# Mutations in an antibody Fv designed against a DUF7320 domain-containing protein

Target, a DUF7320 domain-containing protein or one domain of it: MLSDAKFSHDEFIAKVKIFAQEVANRVPGSKVTLRRESSFNYVDAYIITVNNGKSNQHTQLALTGTGQVEMTNILGHI

Starting Fv: VH: EVQLVESGGGLMRPGGSLKLSCAASGFTLSKYSMSWVRQTPEKRLEWVAYIFYYDNRTYYADTEKGRFTISRDNAKNTLYLQLSSLKIEDTAMYYCVRDSSDSPYFEYWGQGTSVTVSS VL: DIKMTQSPSSMYASLGERVTFTCKASQDIIFKLSWFQQRPGKSPKTLIYRASNLADGVPSRFSGSGSGQDYSLTISSLEYEDMGVYFCLQDNTVPLTFGGGTKLELK

A model of the two together, with the target as the first chain:
């Protein structure tokens, strides 16, 4: 279990918020926003957007039905 | 061994209703997300409906909104597609598809059941 | 809706050739792309999921790659049994959408 982390929905929400805060701390002056995403095959998902004054970088965090958290950097047009 | 066997297709008139069945064997159907996919006479593949294993949320293609219903009977290990208000454009081979539990990748496809709608 | 474009609609190749299929999405689908093979008279069969993962029982001559909006399927050395139509599918956004398919014919 410790080596195969599985998350409850509440733990996932906490992980999303912690991740966003860590990104904000690491990139001073950036604007970090969270957007809950409609999902058909995930328990829940969020898009984290980091704006550094010139561009946006998007990351999806998603909770699967088996308790895994998937992280995907979004490239290209969304 | 995983098997998916569709049945219940046939020749129908426009406006009719039909219930397709997909008998699953070799796995517990309720532990997997399932889809219906159809192939038109022009050989295009069209996704029709999806049921999420985790909480049984359902999703439908826009063209079938309100006319089709995906459901399952876990005791019979069987997936269903209820077709209502049939149109000529619904003519297709209908496939039952088992998705993965974490991401739809349509890992197993049935043999299909044929639906023909003509006046 | 996300449009999936496969072009051309057919191609010809010789046994042993390297063959590449392409699939373009109208927006980023985050690797949520699968490839399918349909042999004449058969149900579709899944080859690749999540852009690059080989499905069980699929020969290693098949591989997938790509990101964002642009994805490819490659057969490293074409064999006789590879004849058929190849489809891509995105599962990022409802409605799930297939490409129009590319028919592969042997010379």
């Amino acid at each position: 279990m410790l080596s195969d982390a599985k998350f409850s929905h509440d733990e996932f929400i906490a992980k999303v918020k912690i991740f966003a805060q860590e990104v904000a701390n690491r990139v001073p002056g950036s604007k970090v926003t969270l957007r809950r995403e409609s999902s058909f095959n995930y328990v829940d998902a969020y898009i984290i957007t980091v704006n550094n004054g010139k561009s946006n970088q998007h990351t999806q965090l998603a909770l699967t039905g088996t308790g895994q958290v998937e992280m995907t950097n979004i490239l290209g047009h969304i | 061994e995983v098997q998916l066997v569709e049945s219940g297709g046939g020749l129908m008139r426009p406006g009719g209703s039909l219930k397709l069945s997909c008998a699953a064997s070799g796995f517990t159907l309720s532990k997997y997300s399932m889809s219906w996919v159809r192939q038109t006479p022009e050989k295009r593949l069209e996704w029709v409906a999806y049921i999420f294993y985790y909480d049984n949320r359902t999703y439908y293609a826009d063209t079938e909104k309100g006319r089709f219903t995906i459901s399952r009977d876990n005791a019979k290990n069987t997936l269903y597609l209820q077709l209502s208000s049939l149109k000529i454009e619904d003519t297709a081979m209908y496939y039952c598809v088992r998705d993965s539990s974490d991401s739809p990748y349509f890992e197993y496809w049935g043999q299909g059941t044929s639906v023909t709608v003509s006046s | 809706d996300i449009k999936m474009t496969q072009s051309p609609s057919s191609m010809y190749a010789s046994l042993g050739e390297r063959v590449t299929f392409t699939c373009k999405a109208s927006q980023d689908i985050i690797f949520k792309l699968s490839w399918f093979q349909q042999r004449p008279g058969k149900s579709p069969k899944t080859l690749i999921y999540r852009a690059s993962n080989l499905a069980d029982g699929v020969p290693s001559r098949f591989s997938g790659s790509g990101s964002g909006q642009d994805y490819s399927l490659t057969i490293s050395s074409l064999e006789y049994e590879d004849m058929g139509v190849y489809f891509c599918l995105q599962d990022n956004t409802v409605p799930l959408t297939f490409g129009g398919g590319t028919k592969l014919e042997l010379k």

Residues are numbered sequentially along each chain shown. Binder residues are marked HC (heavy chain) or LC (light chain), and unmarked residues belong to the target. All structures and binding effects were model predictions, and experiments might show otherwise.

The site centred on the target's loop residues Phe40 and Asn41 and the adjoining strand residues Tyr42 and Val43. In the starting design, HC Tyr50, HC Tyr59, HC Pro104, LC Val94 and LC Leu96 surrounded Phe40, and the heavy chain also reached the Gly65–Thr66 loop. The light chain met the strand residues Gln60, Glu70 and Thr72 and the C-terminal tail from Ile74 to Ile78.

(1) HC Tyr54 to Phe, HC Asp102 to Leu and HC Pro104 to Phe were together expected to make binding weaker than in the starting design. Originally the tyrosine lay against Val43 and Gly65, the aspartate hydrogen-bonded to Thr66, and the proline rested on Phe40 and Asn41. The more hydrophobic variant could not be placed reliably on the target, and no single mutation could be blamed.

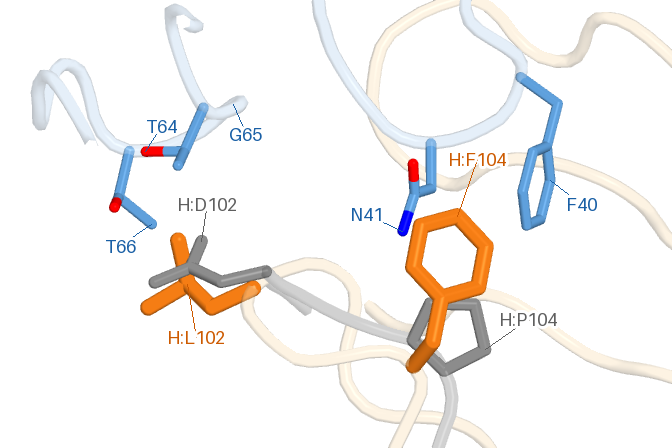
HC Asp102 to Leu and HC Pro104 to Phe are overlaid on the earlier pose, with old side chains gray, new ones orange, and target Phe40, Asn41 and Thr64 to Thr66 blue. Dashes in these pictures mark polar contacts in a single prediction; the text goes by what most predictions agree on, which may be fewer bonds.

(2) When LC Leu96 to Pro was put into the starting design, predicted affinity fell. This CDR-L3 leucine had been one of the residues enclosing Phe40. Proline is shorter and constrains the backbone, which may have been costly in this version of the loop, but the modelled complex was too uncertain to show a cause.

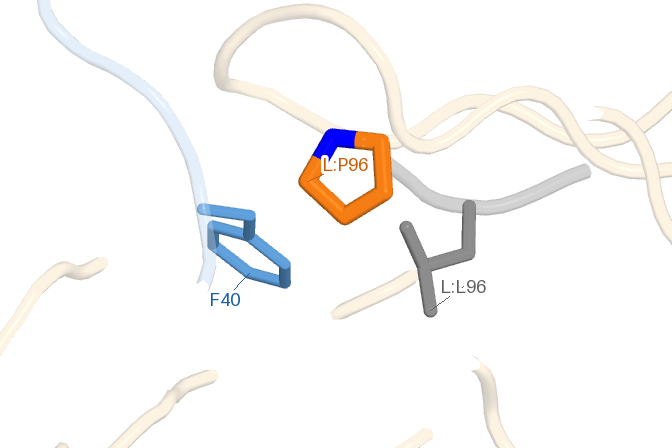
LC Leu96 to Pro is shown beside target Phe40.

(3) The LC Asp28 to Thr variant was predicted to perform on par with the starting design, which was retained. The CDR-L1 aspartate had touched Ile74, Leu75 and Ile78 and hydrogen-bonded to the backbone of Leu75 and His77. Threonine kept only the Ile78 contact, while hydrogen bonds elsewhere were both gained and lost. Either the tail contacts contributed little or the rearrangement offset their loss.

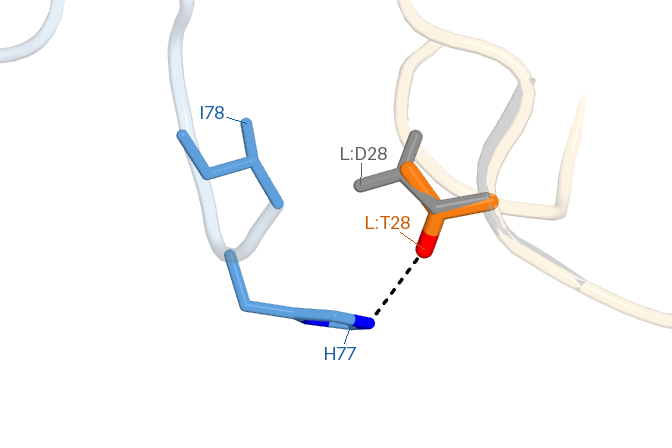
LC Asp28 to Thr is shown in the new pose with target His77 and Ile78.

(4) HC Ser103 to Ile rendered the binder more potent in the predictions, giving a new best design so far. The CDR-H3 serine had only grazed Asn41, whereas isoleucine packed against Leu2 and Glu70. Its branched hydrocarbon side chain probably covered nonpolar surface that serine could not reach. Next to it, HC Asp102 exchanged its Thr66 hydrogen bond for contact with Leu2, and HC Pro104 gained contact with Tyr42.

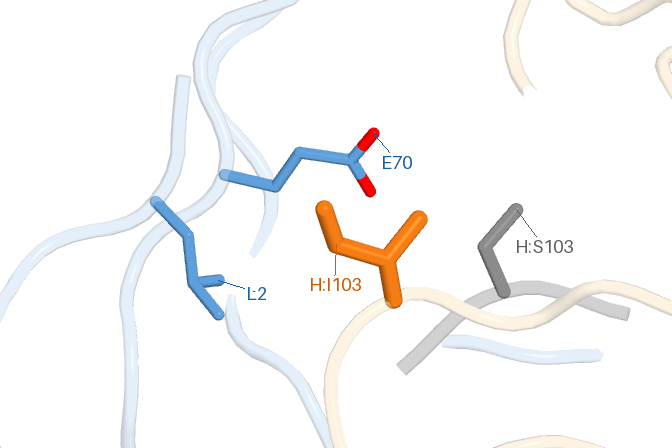
HC Ser103 to Ile is shown in the new pose with target Leu2 and Glu70.

(5) There was reason to expect that HC Asp102 to Tyr, HC Pro104 to Leu and LC Arg50 to Ile made binding far weaker than in the best design so far. The aspartate had contacted Leu2, and the proline Asn41 and Tyr42. The arginine had formed a salt bridge with Glu70 and a hydrogen bond with Tyr42, neither of which an isoleucine side chain can supply. No dependable complex emerged, and lost charge pairing could not be separated from changes to CDR-H3.

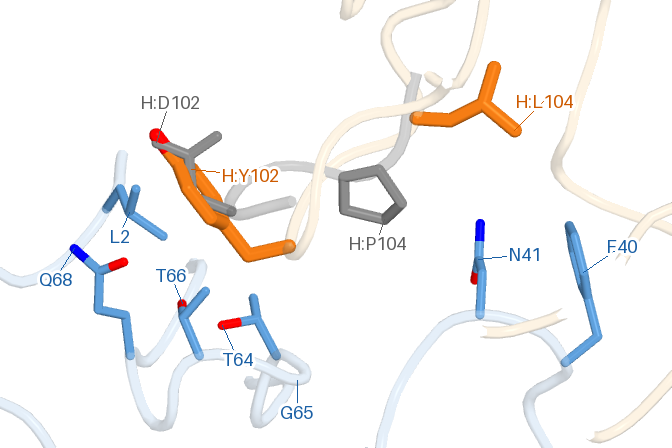
HC Asp102 to Tyr and HC Pro104 to Leu are overlaid on the earlier pose near target Leu2, Phe40, Asn41 and Thr66.

(6) With HC Tyr54 to Glu, predicted affinity fell sharply. The CDR-H2 tyrosine had covered Val43 and Gly65, a patch that suits a flat ring and offers no positive charge. A carboxylate would probably be costly to bury there, although the variant's position on the target was uncertain.

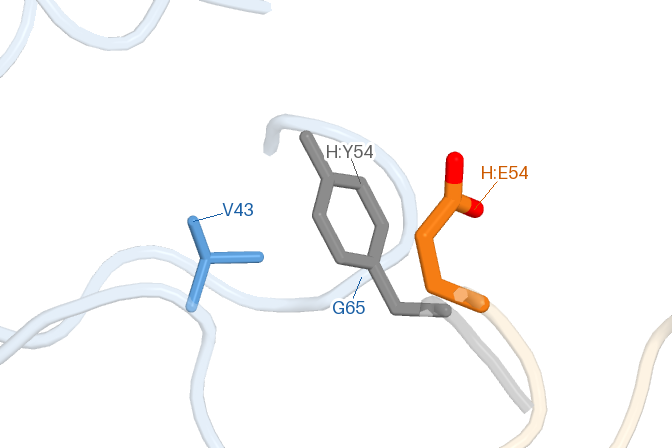
HC Tyr54 to Glu is overlaid on the earlier pose beside target Val43 and Gly65.

(7) The design combining HC Phe52 to His, HC Ile103 to Thr and LC Phe31 to Tyr was predicted to perform far worse than the best design so far. HC Phe52 had lain across Asn41, Tyr42 and Val43, HC Ile103 against Leu2 and Glu70, and LC Phe31 along Thr72 to Ile74. Each mutation made a packing side chain more polar, a plausible cause of the loss, but there was no reliable structure to confirm it.

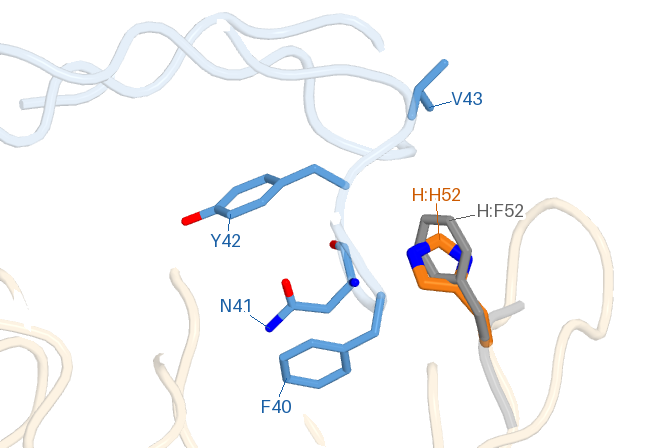
HC Phe52 to His is overlaid on the earlier pose with target Phe40 to Val43.

(8) HC Phe52 to Val rendered the modelled binder far less potent. The ring's contacts with Asn41, Tyr42 and Val43 disappeared, and the Fv adopted a different pose in which valine only brushed Glu37. Hydrophobicity alone therefore seemed insufficient here, and the reach and flat face of phenylalanine probably helped to position the binder.

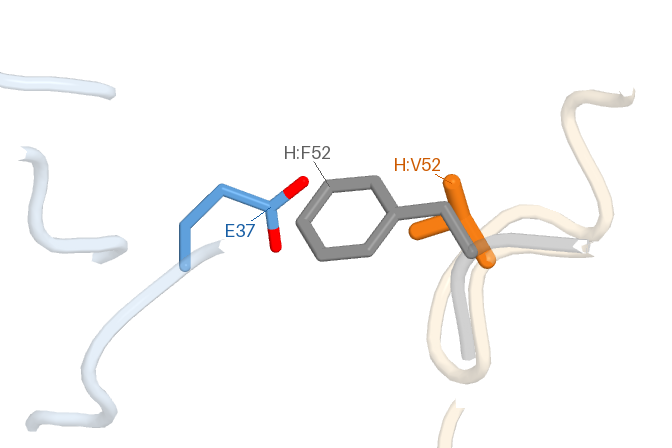
HC Phe52 to Val is shown in the new pose with target Glu37.

(9) HC Ser101 to Asn was expected to make binding weaker. Serine had made marginal contact with Thr66, and asparagine did little more at Thr64 and Thr66. Elsewhere, LC Phe31 lost its packing against Thr72 and Ile74, while HC Asp102 gained a hydrogen bond to Thr66 and LC Asp28 one to the Gly76 backbone. These mixed changes did not clearly explain the result.

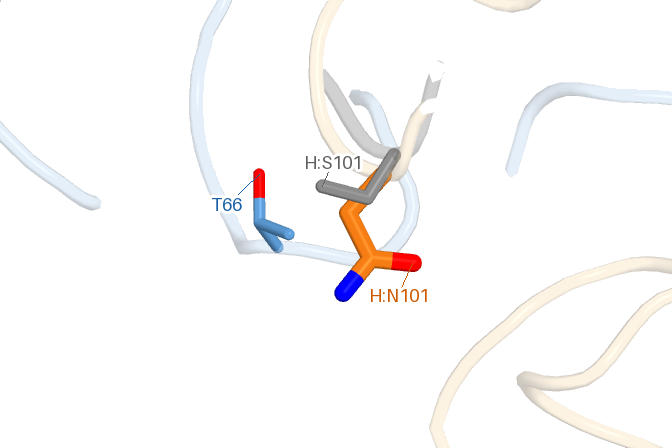
HC Ser101 to Asn is shown beside target Thr66.

(10) When HC Arg57 to His was introduced, computed affinity fell steeply. The CDR-H2 arginine had hydrogen-bonded to the backbone of Ser39 and Tyr42, on either side of Phe40. Histidine is shorter and mostly uncharged, so it probably could not reproduce these bonds, and no well-defined binding mode was found.

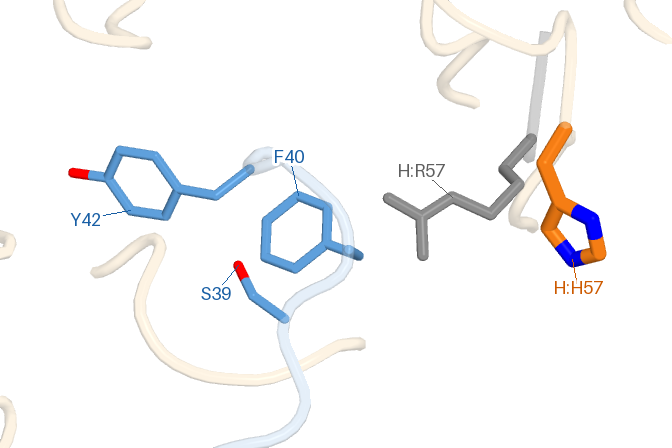
HC Arg57 to His is shown with target Ser39, Phe40 and Tyr42.

(11) The LC Asn92 to Tyr variant was predicted to perform better than the best design so far, and the mutation was carried forward alongside HC Ile103. Asparagine had scarcely reached Phe40, whereas tyrosine both packed against Glu37 and hydrogen-bonded to it, as a ring tipped with a hydroxyl can. LC Lys32 also gained a salt bridge with Glu70 and a hydrogen bond with Tyr42, so part of the benefit may have been indirect.

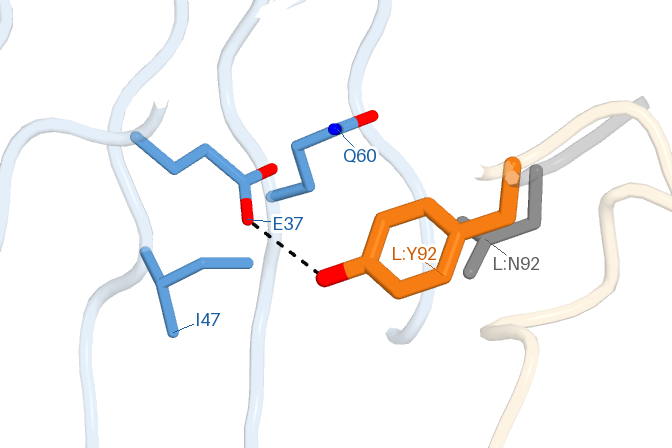
LC Asn92 to Tyr is shown with target Glu37, Ile47 and Gln60.

(12) HC Ile103 to Ala, LC Ile30 to Asn and LC Arg50 to Tyr were predicted to render the binder far less potent. The mutations shortened the side chain facing Leu2 and Glu70, replaced a nonpolar contact on Thr72 with an amide, and removed a positive charge paired with Glu70. The complex could not be modelled with confidence. As in design 5, loss of LC Arg50 was a possible cause but was not isolated.

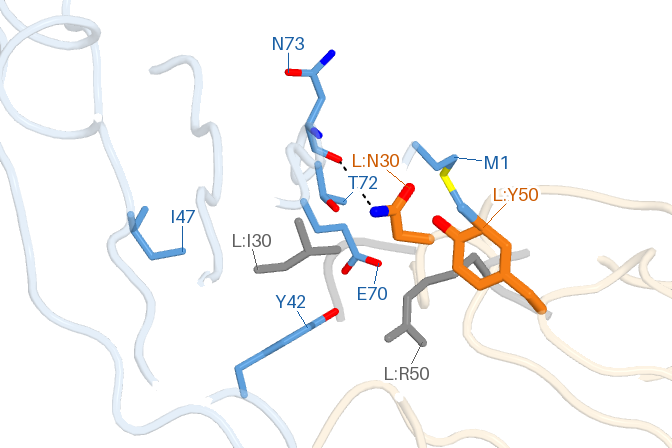
LC Arg50 to Tyr and LC Ile30 to Asn are shown near target Tyr42, Glu70, Thr72 and Asn73.

(13) There was reason to expect that HC Phe52 to His, this time alone, made binding far weaker. Phenylalanine had spanned Asn41 to Val43, and with the smaller, polar imidazole the Fv had no reliable placement. This mutation could thus have been enough to account for design 7. Taken with the valine result, it suggested that the position needed both size and nonpolar character.

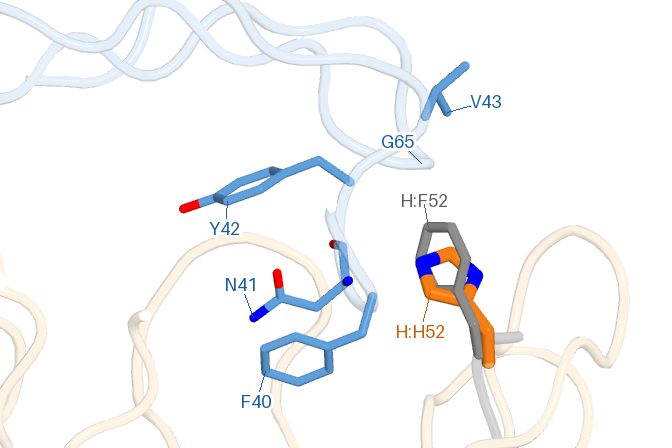
HC Phe52 to His is overlaid on the earlier pose with target Phe40 to Val43 and Gly65.

(14) When HC Tyr59 to Phe, HC Pro104 to Ala and LC Phe31 to Tyr were put into the binder, predicted affinity fell greatly. HC Phe59 still met Phe40, but HC Ala104 kept only Asn41 and lost Tyr42, and LC Tyr31 merely skimmed Asn73, where phenylalanine had packed. HC Asp102 and HC Ile103 also lost contact with Leu2, and the latter with Glu70. The rigid proline may have held CDR-H3 against the target, although its effect was not tested alone.

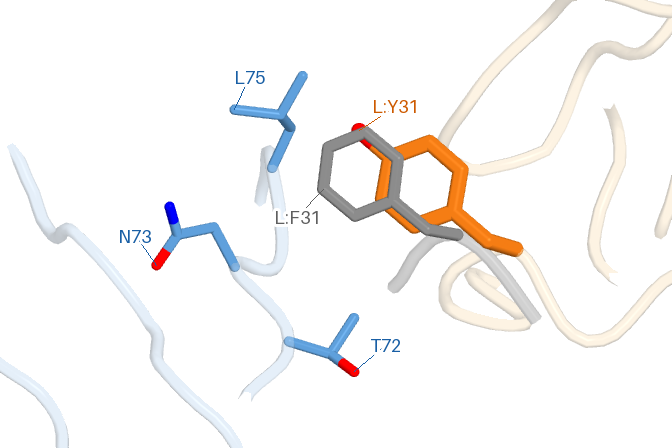
LC Phe31 to Tyr is shown with target Thr72, Asn73 and Leu75.

(15) The design combining HC Tyr50 to Trp, LC Tyr92 to Phe and LC Val94 to Ile was predicted to perform far worse than the best design so far. HC Tyr50 and LC Val94 had both bordered Phe40, so enlarging them may have crowded it. LC Phe92 also lacked the hydroxyl for bonding to Glu37. The modelled complex was too uncertain to distinguish these explanations.

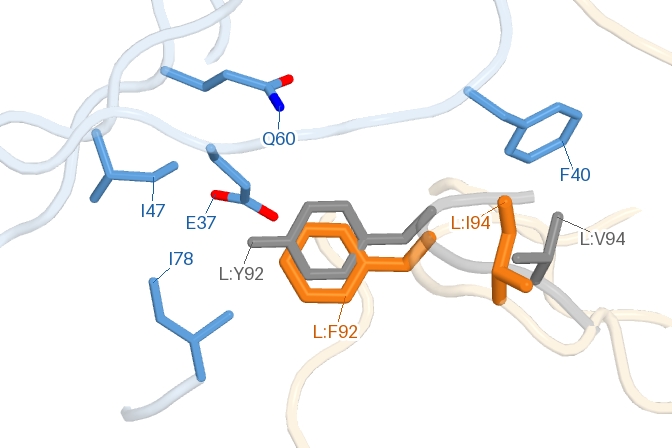
LC Tyr92 to Phe and LC Val94 to Ile are shown with target Glu37, Phe40, Ile47, Gln60 and Ile78.

(16) HC Tyr53 to Asn, LC Thr93 to Lys and LC Leu96 to Pro were predicted to render the binder more potent, and all three were kept. LC Thr93 had hardly touched Phe40, whereas lysine formed a salt bridge with Glu37 and a hydrogen bond to the Ser38 backbone. HC Asn53 stayed against Gly65 without the tyrosine's bond to the Thr66 backbone, and the backbone of HC Ser101 gained a bond to Thr66. LC Pro96, unfavorable alone in design 2, preserved the contact with Phe40, so its cost may have been outweighed or eased by its new neighbors. The salt bridge was a plausible, but not isolated, source of the gain.

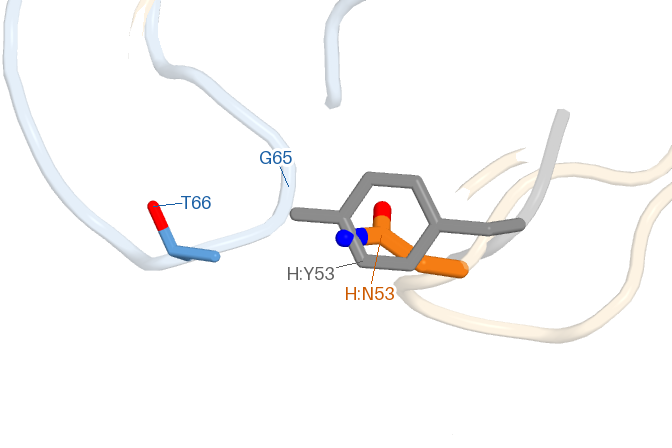
HC Tyr53 to Asn is shown with target Gly65 and Thr66.

(17) HC Thr58 to Ile, HC Asp102 to Asn and LC Val94 to Ala were expected to make binding neither appreciably stronger nor weaker, and were not kept. HC position 58 had no consistent target contact before or after. HC Asn102 still touched Leu2 and LC Ala94 still touched Phe40, which LC Asp91 now also contacted. Neither the aspartate's charge nor the valine's full bulk appeared essential in this combination.

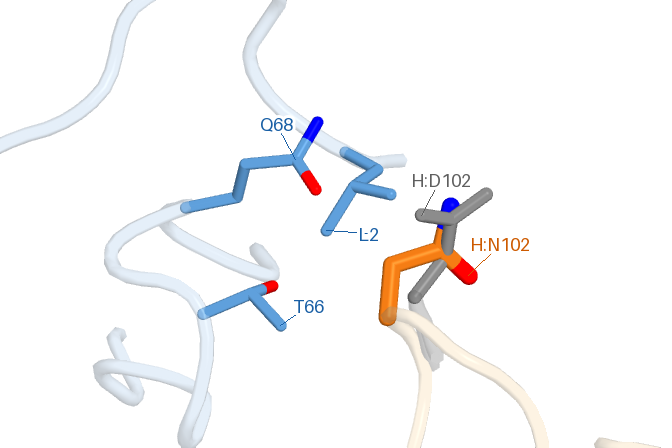
HC Asp102 to Asn is shown with target Leu2, Thr66 and Gln68.

Design 16 was the best overall and was predicted to bind far better than the starting design. It carried HC Tyr53 to Asn, HC Ser103 to Ile, LC Asn92 to Tyr, LC Thr93 to Lys and LC Leu96 to Pro.

Final Fv: VH: EVQLVESGGGLMRPGGSLKLSCAASGFTLSKYSMSWVRQTPEKRLEWVAYIFNYDNRTYYADTEKGRFTISRDNAKNTLYLQLSSLKIEDTAMYYCVRDSSDIPYFEYWGQGTSVTVSS VL: DIKMTQSPSSMYASLGERVTFTCKASQDIIFKLSWFQQRPGKSPKTLIYRASNLADGVPSRFSGSGSGQDYSLTISSLEYEDMGVYFCLQDYKVPPTFGGGTKLELK

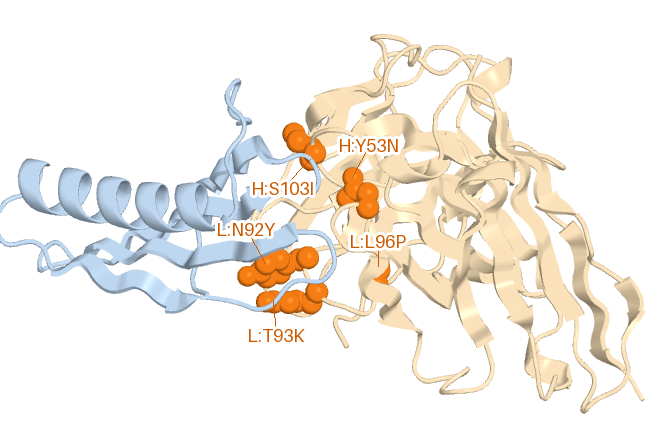
The final complex is shown with the target pale blue, the binder pale orange, and side chains that differ from the start as orange spheres.

The predictions favored a binder that covered the target's Phe40 to Val43 with aromatic side chains. Single mutations supported phenylalanine at HC 52, a ring rather than an acid at HC 54, and arginine at HC 57 to reach the target backbone. HC Tyr50, HC Tyr59 and compact nonpolar residues at LC 94 and LC 96 enclosed Phe40. Gains came around this core, with a branched hydrophobic residue at HC 103 against Leu2, tyrosine at LC 92 against Glu37 and, within a combined change, lysine at LC 93 paired with the same glutamate. LC Lys32 and LC Arg50 similarly supplied positive charge to Glu70.

The predictions disfavored smaller or more polar residues at HC 52, glutamate at HC 54, histidine at HC 57 and asparagine at HC 101. On the weaker evidence of combined mutations, they also argued against replacing HC Pro104 or LC Arg50 and against adding bulk around Phe40.